An arginine on a loop of serine acetyltransferase from Cyanophyceae had unusual company in the starting model of this nanobody complex: side chains from all three of the binder's CDR loops gathered around it. The structures here were computed, and each outcome was a prediction of how binding would change, with nothing measured.

Target sequence: MRNALKKTLQLITLPLLLPFLVSNQRSVIFSDVRRWSNIYNLTNQNDLNNLLYLLLQKEFRSLYYYRIHQGNLFGVIIATPLSFIFKKEENLYIWCKNIGSGLFIQHGFSTVISAKSVGDNCWINQQVTVGHNGVGNSPTIGNNVAIRAGAKVIGDIKIGDNVIIGANAVVVKDIPPNCVVVGVPAYIIKRDGIKVYEKLT

Starting nanobody: QVQLVESGGGLVQVGGSLRLSCVVSGSGVDLDFIGWYRQAPGKRREMVADILGDDFIHYAGSVKGRFTISRDNAKKTSYLQMNNVKPEDTGVYYCRLDYYGAYWGQGTQVTVSS

Residues are numbered sequentially along each chain, without an antibody scheme. That arginine was the target's Arg148, and its binder neighbours were Phe33, Leu52, Arg96 and Asp98. Elsewhere, the nanobody's framework lay against target residues Asn38 to Asn41. Each trial made one or more replacements in the parent sequence, meaning the best design up to that point.

The first trial, Gly101Asn in CDR3, was predicted to weaken binding greatly. The glycine had no steady contact with the target, and the variant could not be placed with confidence. Glycine allows backbone shapes that other residues resist, so the loop may have needed that freedom.

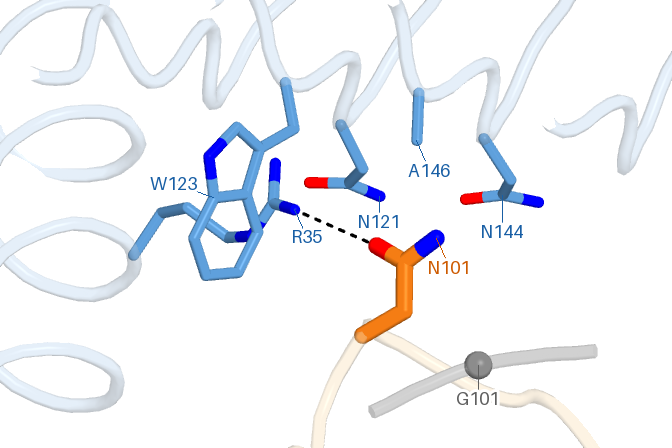
Gly101Asn near target Arg35, Trp123 and Asn144, with the old side chain in gray, the new one in orange and target residues in blue. Only one of the repeated predictions is pictured each time, with dashes for its possible hydrogen bonds; the text follows the consensus of the predictions, so the two can differ.

Phe56Gln, in CDR2, scored far below the parent sequence. The phenylalanine ring had rested against the target's loop residues Ala167 and Asn168, and with glutamine no reliable binding arrangement emerged. Losing the ring's broad surface may have been costly, at least in this sequence.

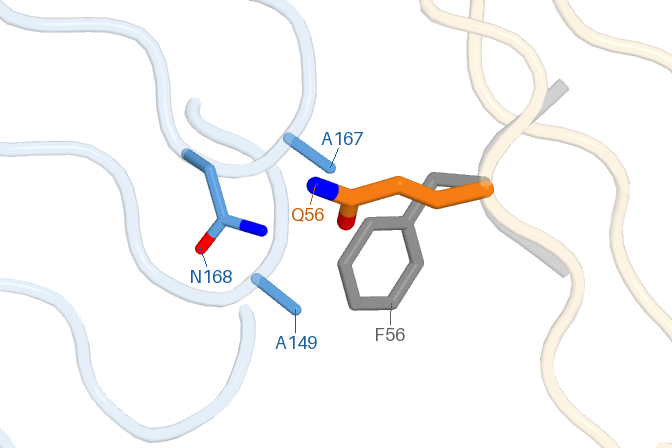
Phe56Gln laid onto the parent's pose, beside target Ala149, Ala167 and Asn168.

Phe56Gln was then combined with Tyr100Arg and Ala102Gly in CDR3, and the trio was predicted to strengthen binding. Gln56 lay against target Ala167 and hydrogen-bonded to Asn168. Tyr100 had touched target Lys190 and made hydrogen bonds to the backbone of Asn178, Asp192 and Gly193, whereas Arg100 only grazed Asn162 and Asn178. Position 102 had no steady contact before or after. Elsewhere, binder Asp98 gained contact with target Ile164, binder Arg96 came near the like charge of target Arg35, and binder Tyr37 lost its hydrogen bond to target Gln106.

These contacts did not readily explain the gain, and no single replacement could take the credit. Still, a change that was deleterious alone had become acceptable in company. All three were carried forward.

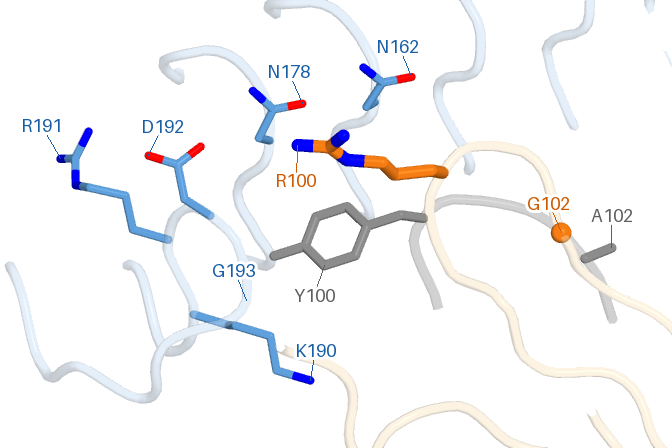
Tyr100Arg and Ala102Gly, with target Asn162, Asn178 and Lys190 to Gly193.

Asp98Thr, in CDR3, was predicted to be very harmful. The aspartate had formed a salt bridge with target Arg148 while touching Ile164, and the variant found no convincing position on the target. Threonine can hydrogen-bond but carries no charge, so the missing ion pair was the likely cause.

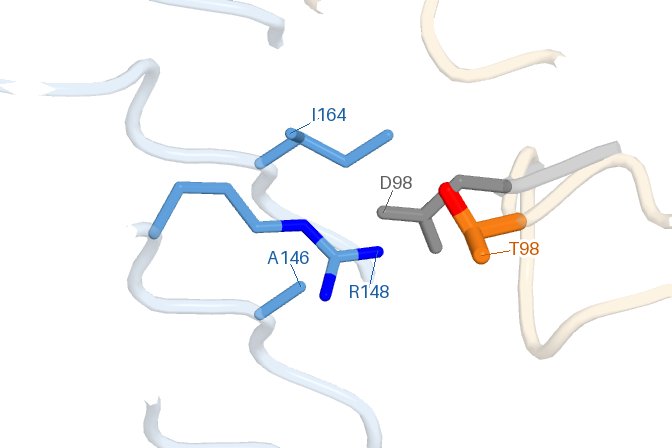
Asp98Thr overlaid on the parent's pose, with target Ala146, Arg148 and Ile164.

In CDR1, Asp30Tyr was predicted to be strongly deleterious. Asp30 had made a salt bridge with Lys190 on a target strand, and with tyrosine the binder's placement became uncertain. A bulky neutral ring was presumably a poor substitute for a carboxylate facing lysine.

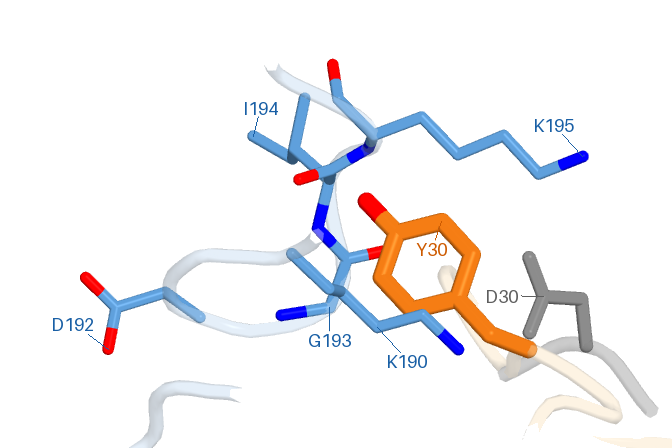
Asp30Tyr laid onto the parent's pose, near target Lys190, Asp192 and Lys195.

The next trial, Asp98Ala, scored far below the parent sequence. Alanine's methyl group had nothing to offer the charge of target Arg148, and no dependable model of the complex resulted. Because alanine is small, this suggested that threonine's branched shape had not been the main problem.

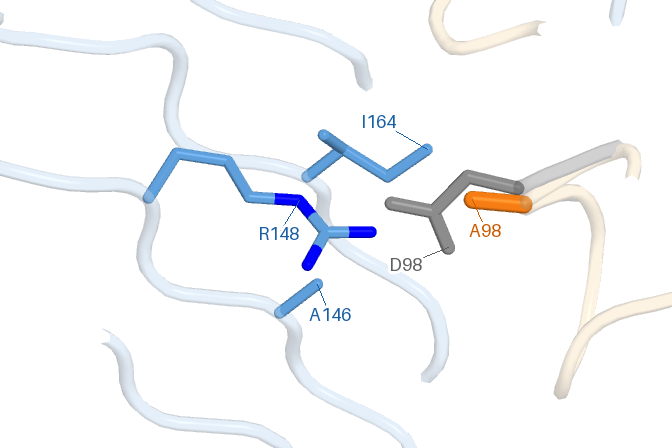
Asp98Ala superimposed on the parent's pose, with target Ala146, Arg148 and Ile164.

Leu52Phe, in CDR2, was predicted to weaken binding. Leucine had nestled against target Arg148 and Ala167 and shared a backbone-to-backbone hydrogen bond with the latter. Phenylalanine kept only the Arg148 contact, and binder Phe33 also lost touch with target Gly166. The larger, stiffer side chain may have held the two backbones apart, which would explain how changing a side chain could cost a main-chain bond.

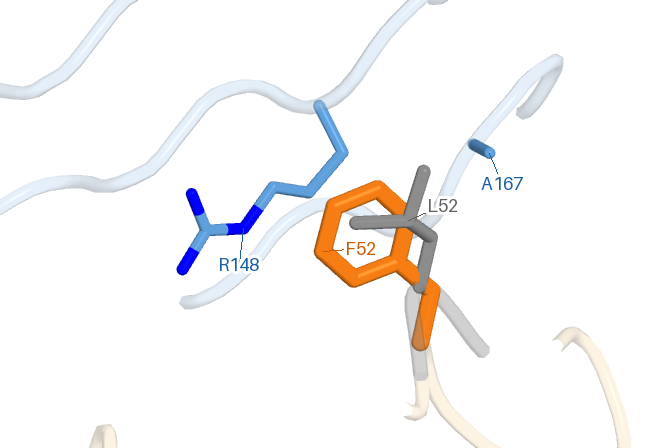
Leu52Phe beside target Arg148 and Ala167.

With Asp98Ser, the prediction was for much weaker binding. The aspartate's contacts with target Arg148 and Ile164 gave way to a complex that could not be modelled confidently. Serine is both small and polar, but a hydroxyl apparently could not stand in for a negative charge.

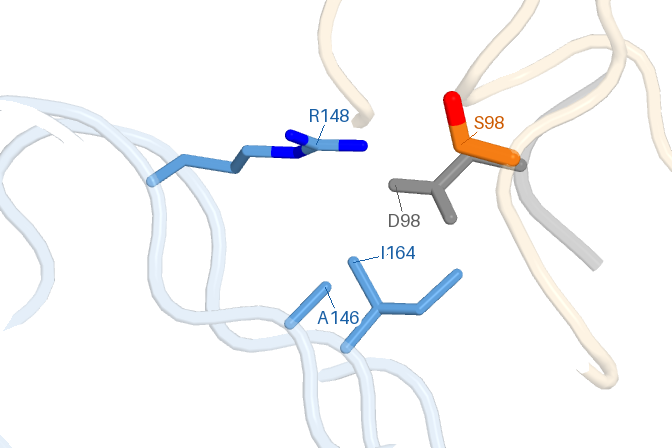
Asp98Ser laid onto the parent's pose, with target Ala146, Arg148 and Ile164.

Asp54Tyr, in CDR2, was predicted to be highly deleterious. The aspartate had leaned on Val182 in a target strand, while the tyrosine variant had no well-defined placement. The ring may have been too bulky for the spot, though there were no reliable new contacts to confirm this.

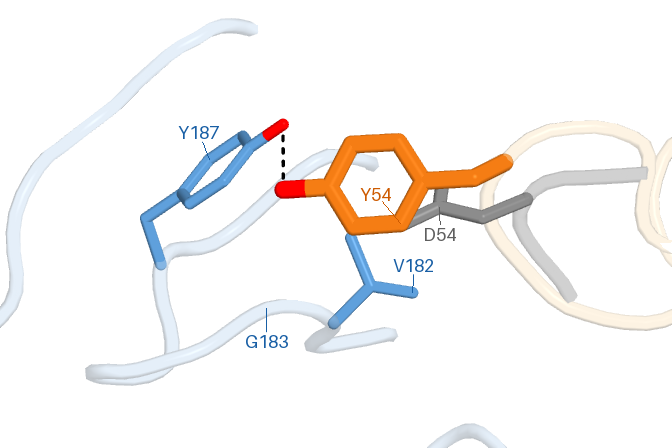
Asp54Tyr with target Val182, Gly183 and Tyr187.

At the same position, Asp54Leu was predicted to be beneficial. Leucine kept the contact with target Val182, and binder Arg96 no longer sat near the positive charge of target Arg35. Holding a carboxylate against valine tends to strip away its water without offering a polar partner, so a moderately sized hydrocarbon plausibly suited this surface better. Leu54 joined the parent sequence.

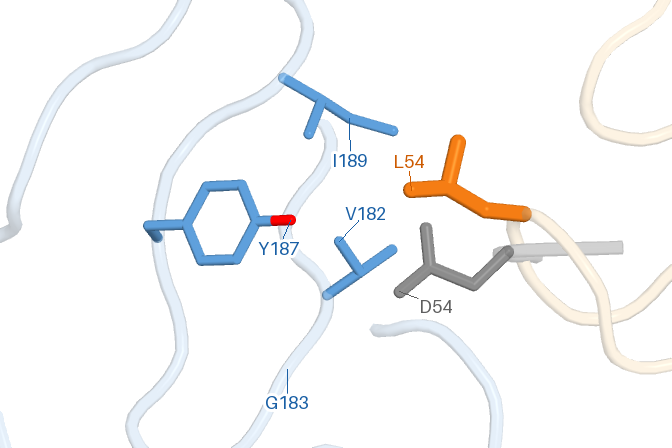
Asp54Leu with target Val182, Gly183, Tyr187 and Ile189.

Gly101Asn was tried again on this updated parent sequence and scored below it. Where glycine had made no steady contact, Asn101 hydrogen-bonded to target Asn144. Binder Arg100 gained a backbone hydrogen bond to that same residue and a contact with target Asp192, while binder Asp98 lost its contact with target Ile164. The added hydrogen bonds apparently did not repay the cost, which may again have involved the loop's shape.

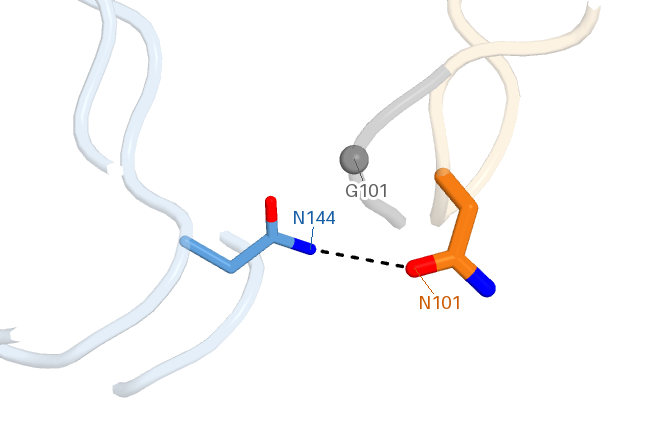
Gly101Asn beside target Asn144.

His58Phe, in CDR2, was predicted to be helpful. The histidine, which lay against target His107 in the starting design, by now only brushed Gln126 and Ala149. Phenylalanine settled onto target Ala149 and Ala167, whose methyl groups may have suited a less polar ring. The replacement was kept.

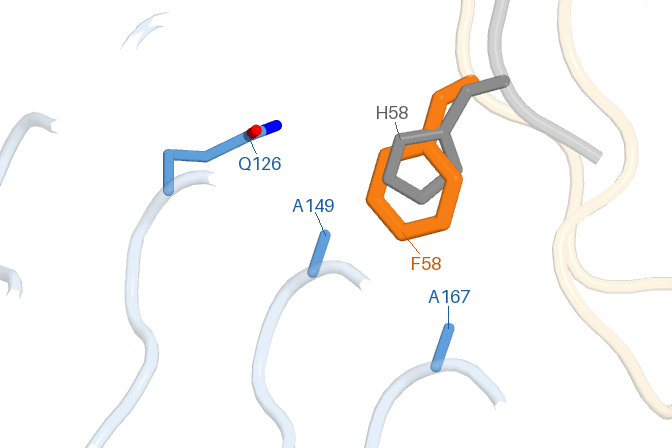
His58Phe with target Gln126, Ala149 and Ala167.

Asp98Gln was predicted to weaken binding severely. The replacement removed the salt bridge to target Arg148 and left the binder without a trustworthy placement. A longer neutral amide did no more to preserve the complex than threonine, alanine or serine had, pointing again to the charge.

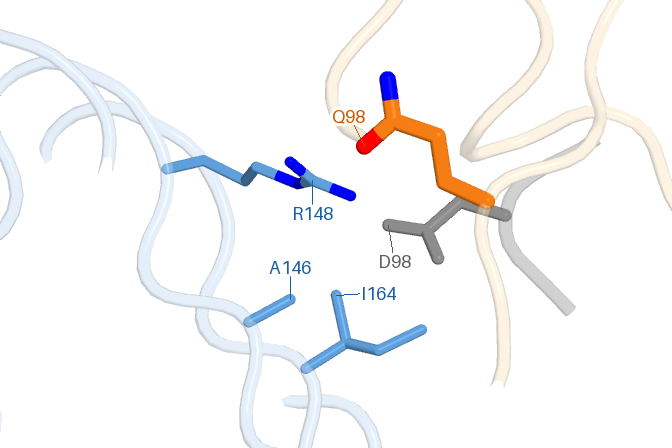
Asp98Gln overlaid on the parent's pose, with target Ala146, Arg148 and Ile164.

Leu54Met was predicted to be neutral. Methionine rested on target Val182 just as leucine had, consistent with a position that accepted nonpolar side chains of about this size. The parent sequence retained leucine.

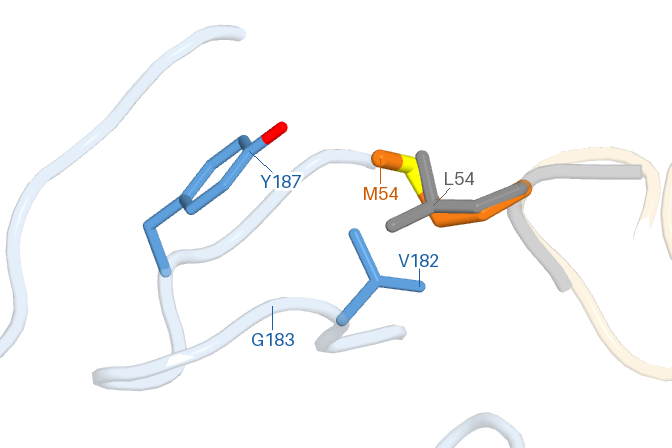
Leu54Met with target Val182, Gly183 and Tyr187.

Next door in CDR2, Gly53Gln scored far below the parent sequence. Glycine had only skimmed target Val182, whereas glutamine pressed against Gly166 and Val182 and hydrogen-bonded to the backbone of Ala167. Binder Asp32 also gained a salt bridge with target Lys190. However, the binder's Asp30, Phe33 and Leu52 lost their contacts with target Lys195, Gly166 and Arg148, respectively. The new side chain seemed to have won its place by displacing its neighbours.

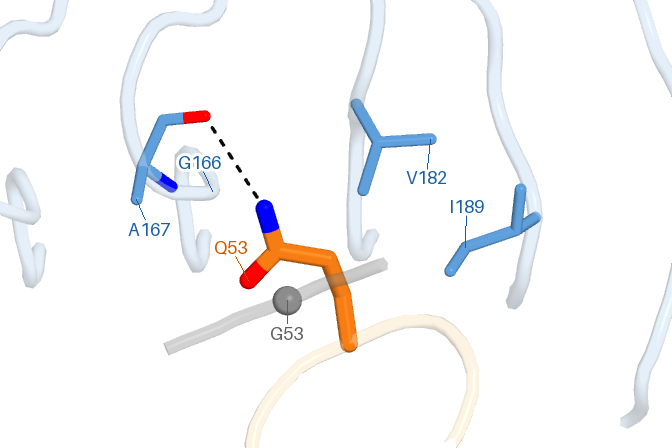
Gly53Gln among target Gly166, Ala167, Val182 and Ile189.

Phe58Tyr was predicted to strengthen binding. Phenylalanine had sat against target Ala149 and Ala167, yet tyrosine made only glancing contact with Gln126, and binder Gln56 lost a hydrogen bond to the backbone of target Ala167. The contacts did not explain this gain, and they cast doubt on the alanines as the reason phenylalanine had helped. Tyr58 was carried forward.

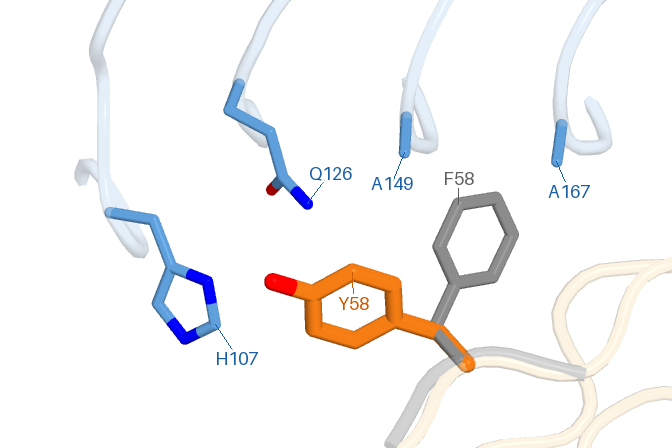
Phe58Tyr with target His107, Gln126, Ala149 and Ala167.

Leu52Pro and Leu54Val in CDR2, together with Arg96Tyr in CDR3, were predicted to be very harmful. Pro52 kept leucine's contact with target Arg148 and its backbone hydrogen bond with Ala167, and also lay against that alanine. Val54 met target Val182, whereas Leu54 by then only grazed Ile189. Tyr96 preserved the contact with target Trp123 while removing a positive charge near Arg148.

Elsewhere, binder Asp32 gained a salt bridge with target Lys190 and binder Asp98 touched target Ile164, but binder Asp30 parted from target Lys195. Little in these contacts accounted for so large a drop. Proline might have strained CDR2, but the effects of the three replacements could not be separated.

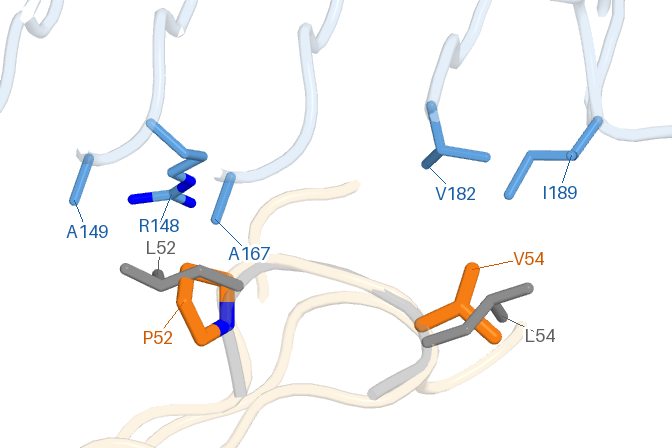
Leu52Pro and Leu54Val, with target Arg148, Ala167, Val182 and Ile189.

The best design overall was the one produced by Phe58Tyr. It differed from the start by Asp54Leu, Phe56Gln, His58Tyr, Tyr100Arg and Ala102Gly, scored far above the starting nanobody, and had a confidently predicted interface.

Final nanobody: QVQLVESGGGLVQVGGSLRLSCVVSGSGVDLDFIGWYRQAPGKRREMVADILGLDQIYYAGSVKGRFTISRDNAKKTSYLQMNNVKPEDTGVYYCRLDYRGGYWGQGTQVTVSS

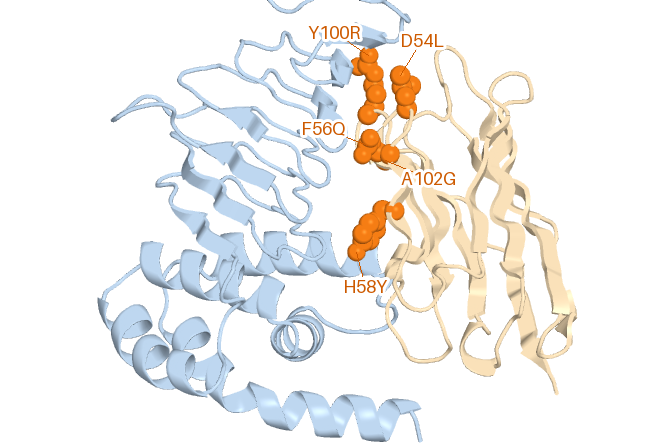
The whole final complex, with the target in pale blue, the binder in pale orange and side chains that differ from the start as orange spheres.

For this target, the predictions favored acidic binder residues facing its basic ones: Asp98 opposite Arg148, where every neutral substitute tried was strongly deleterious, and Asp30 opposite Lys190. They also favored a close fit around target Gly166 and Ala167, provided by binder Phe33 and by Leu52 with its backbone hydrogen bond. Position 54 did best with leucine or methionine, and position 58 with tyrosine, followed by phenylalanine. Gln56, Arg100 and Gly102 were supported only as a set.

The framework carried much of the remaining modelled interface, although no trial tested it. The binder's polar Gln39, Arg45 and Tyr94 hydrogen-bonded along target Asn38 to Asn41, and its Tyr37 to target Gln106. Binder Arg44 lay against target Tyr40 and Tyr53, and binder Trp104 against target Ile39.

The predictions argued against removing either of those acidic charges, placing phenylalanine at 52 or tyrosine at 54, and trading Gly53 or Gly101 for an amide side chain, even when that side chain made a new hydrogen bond to the target.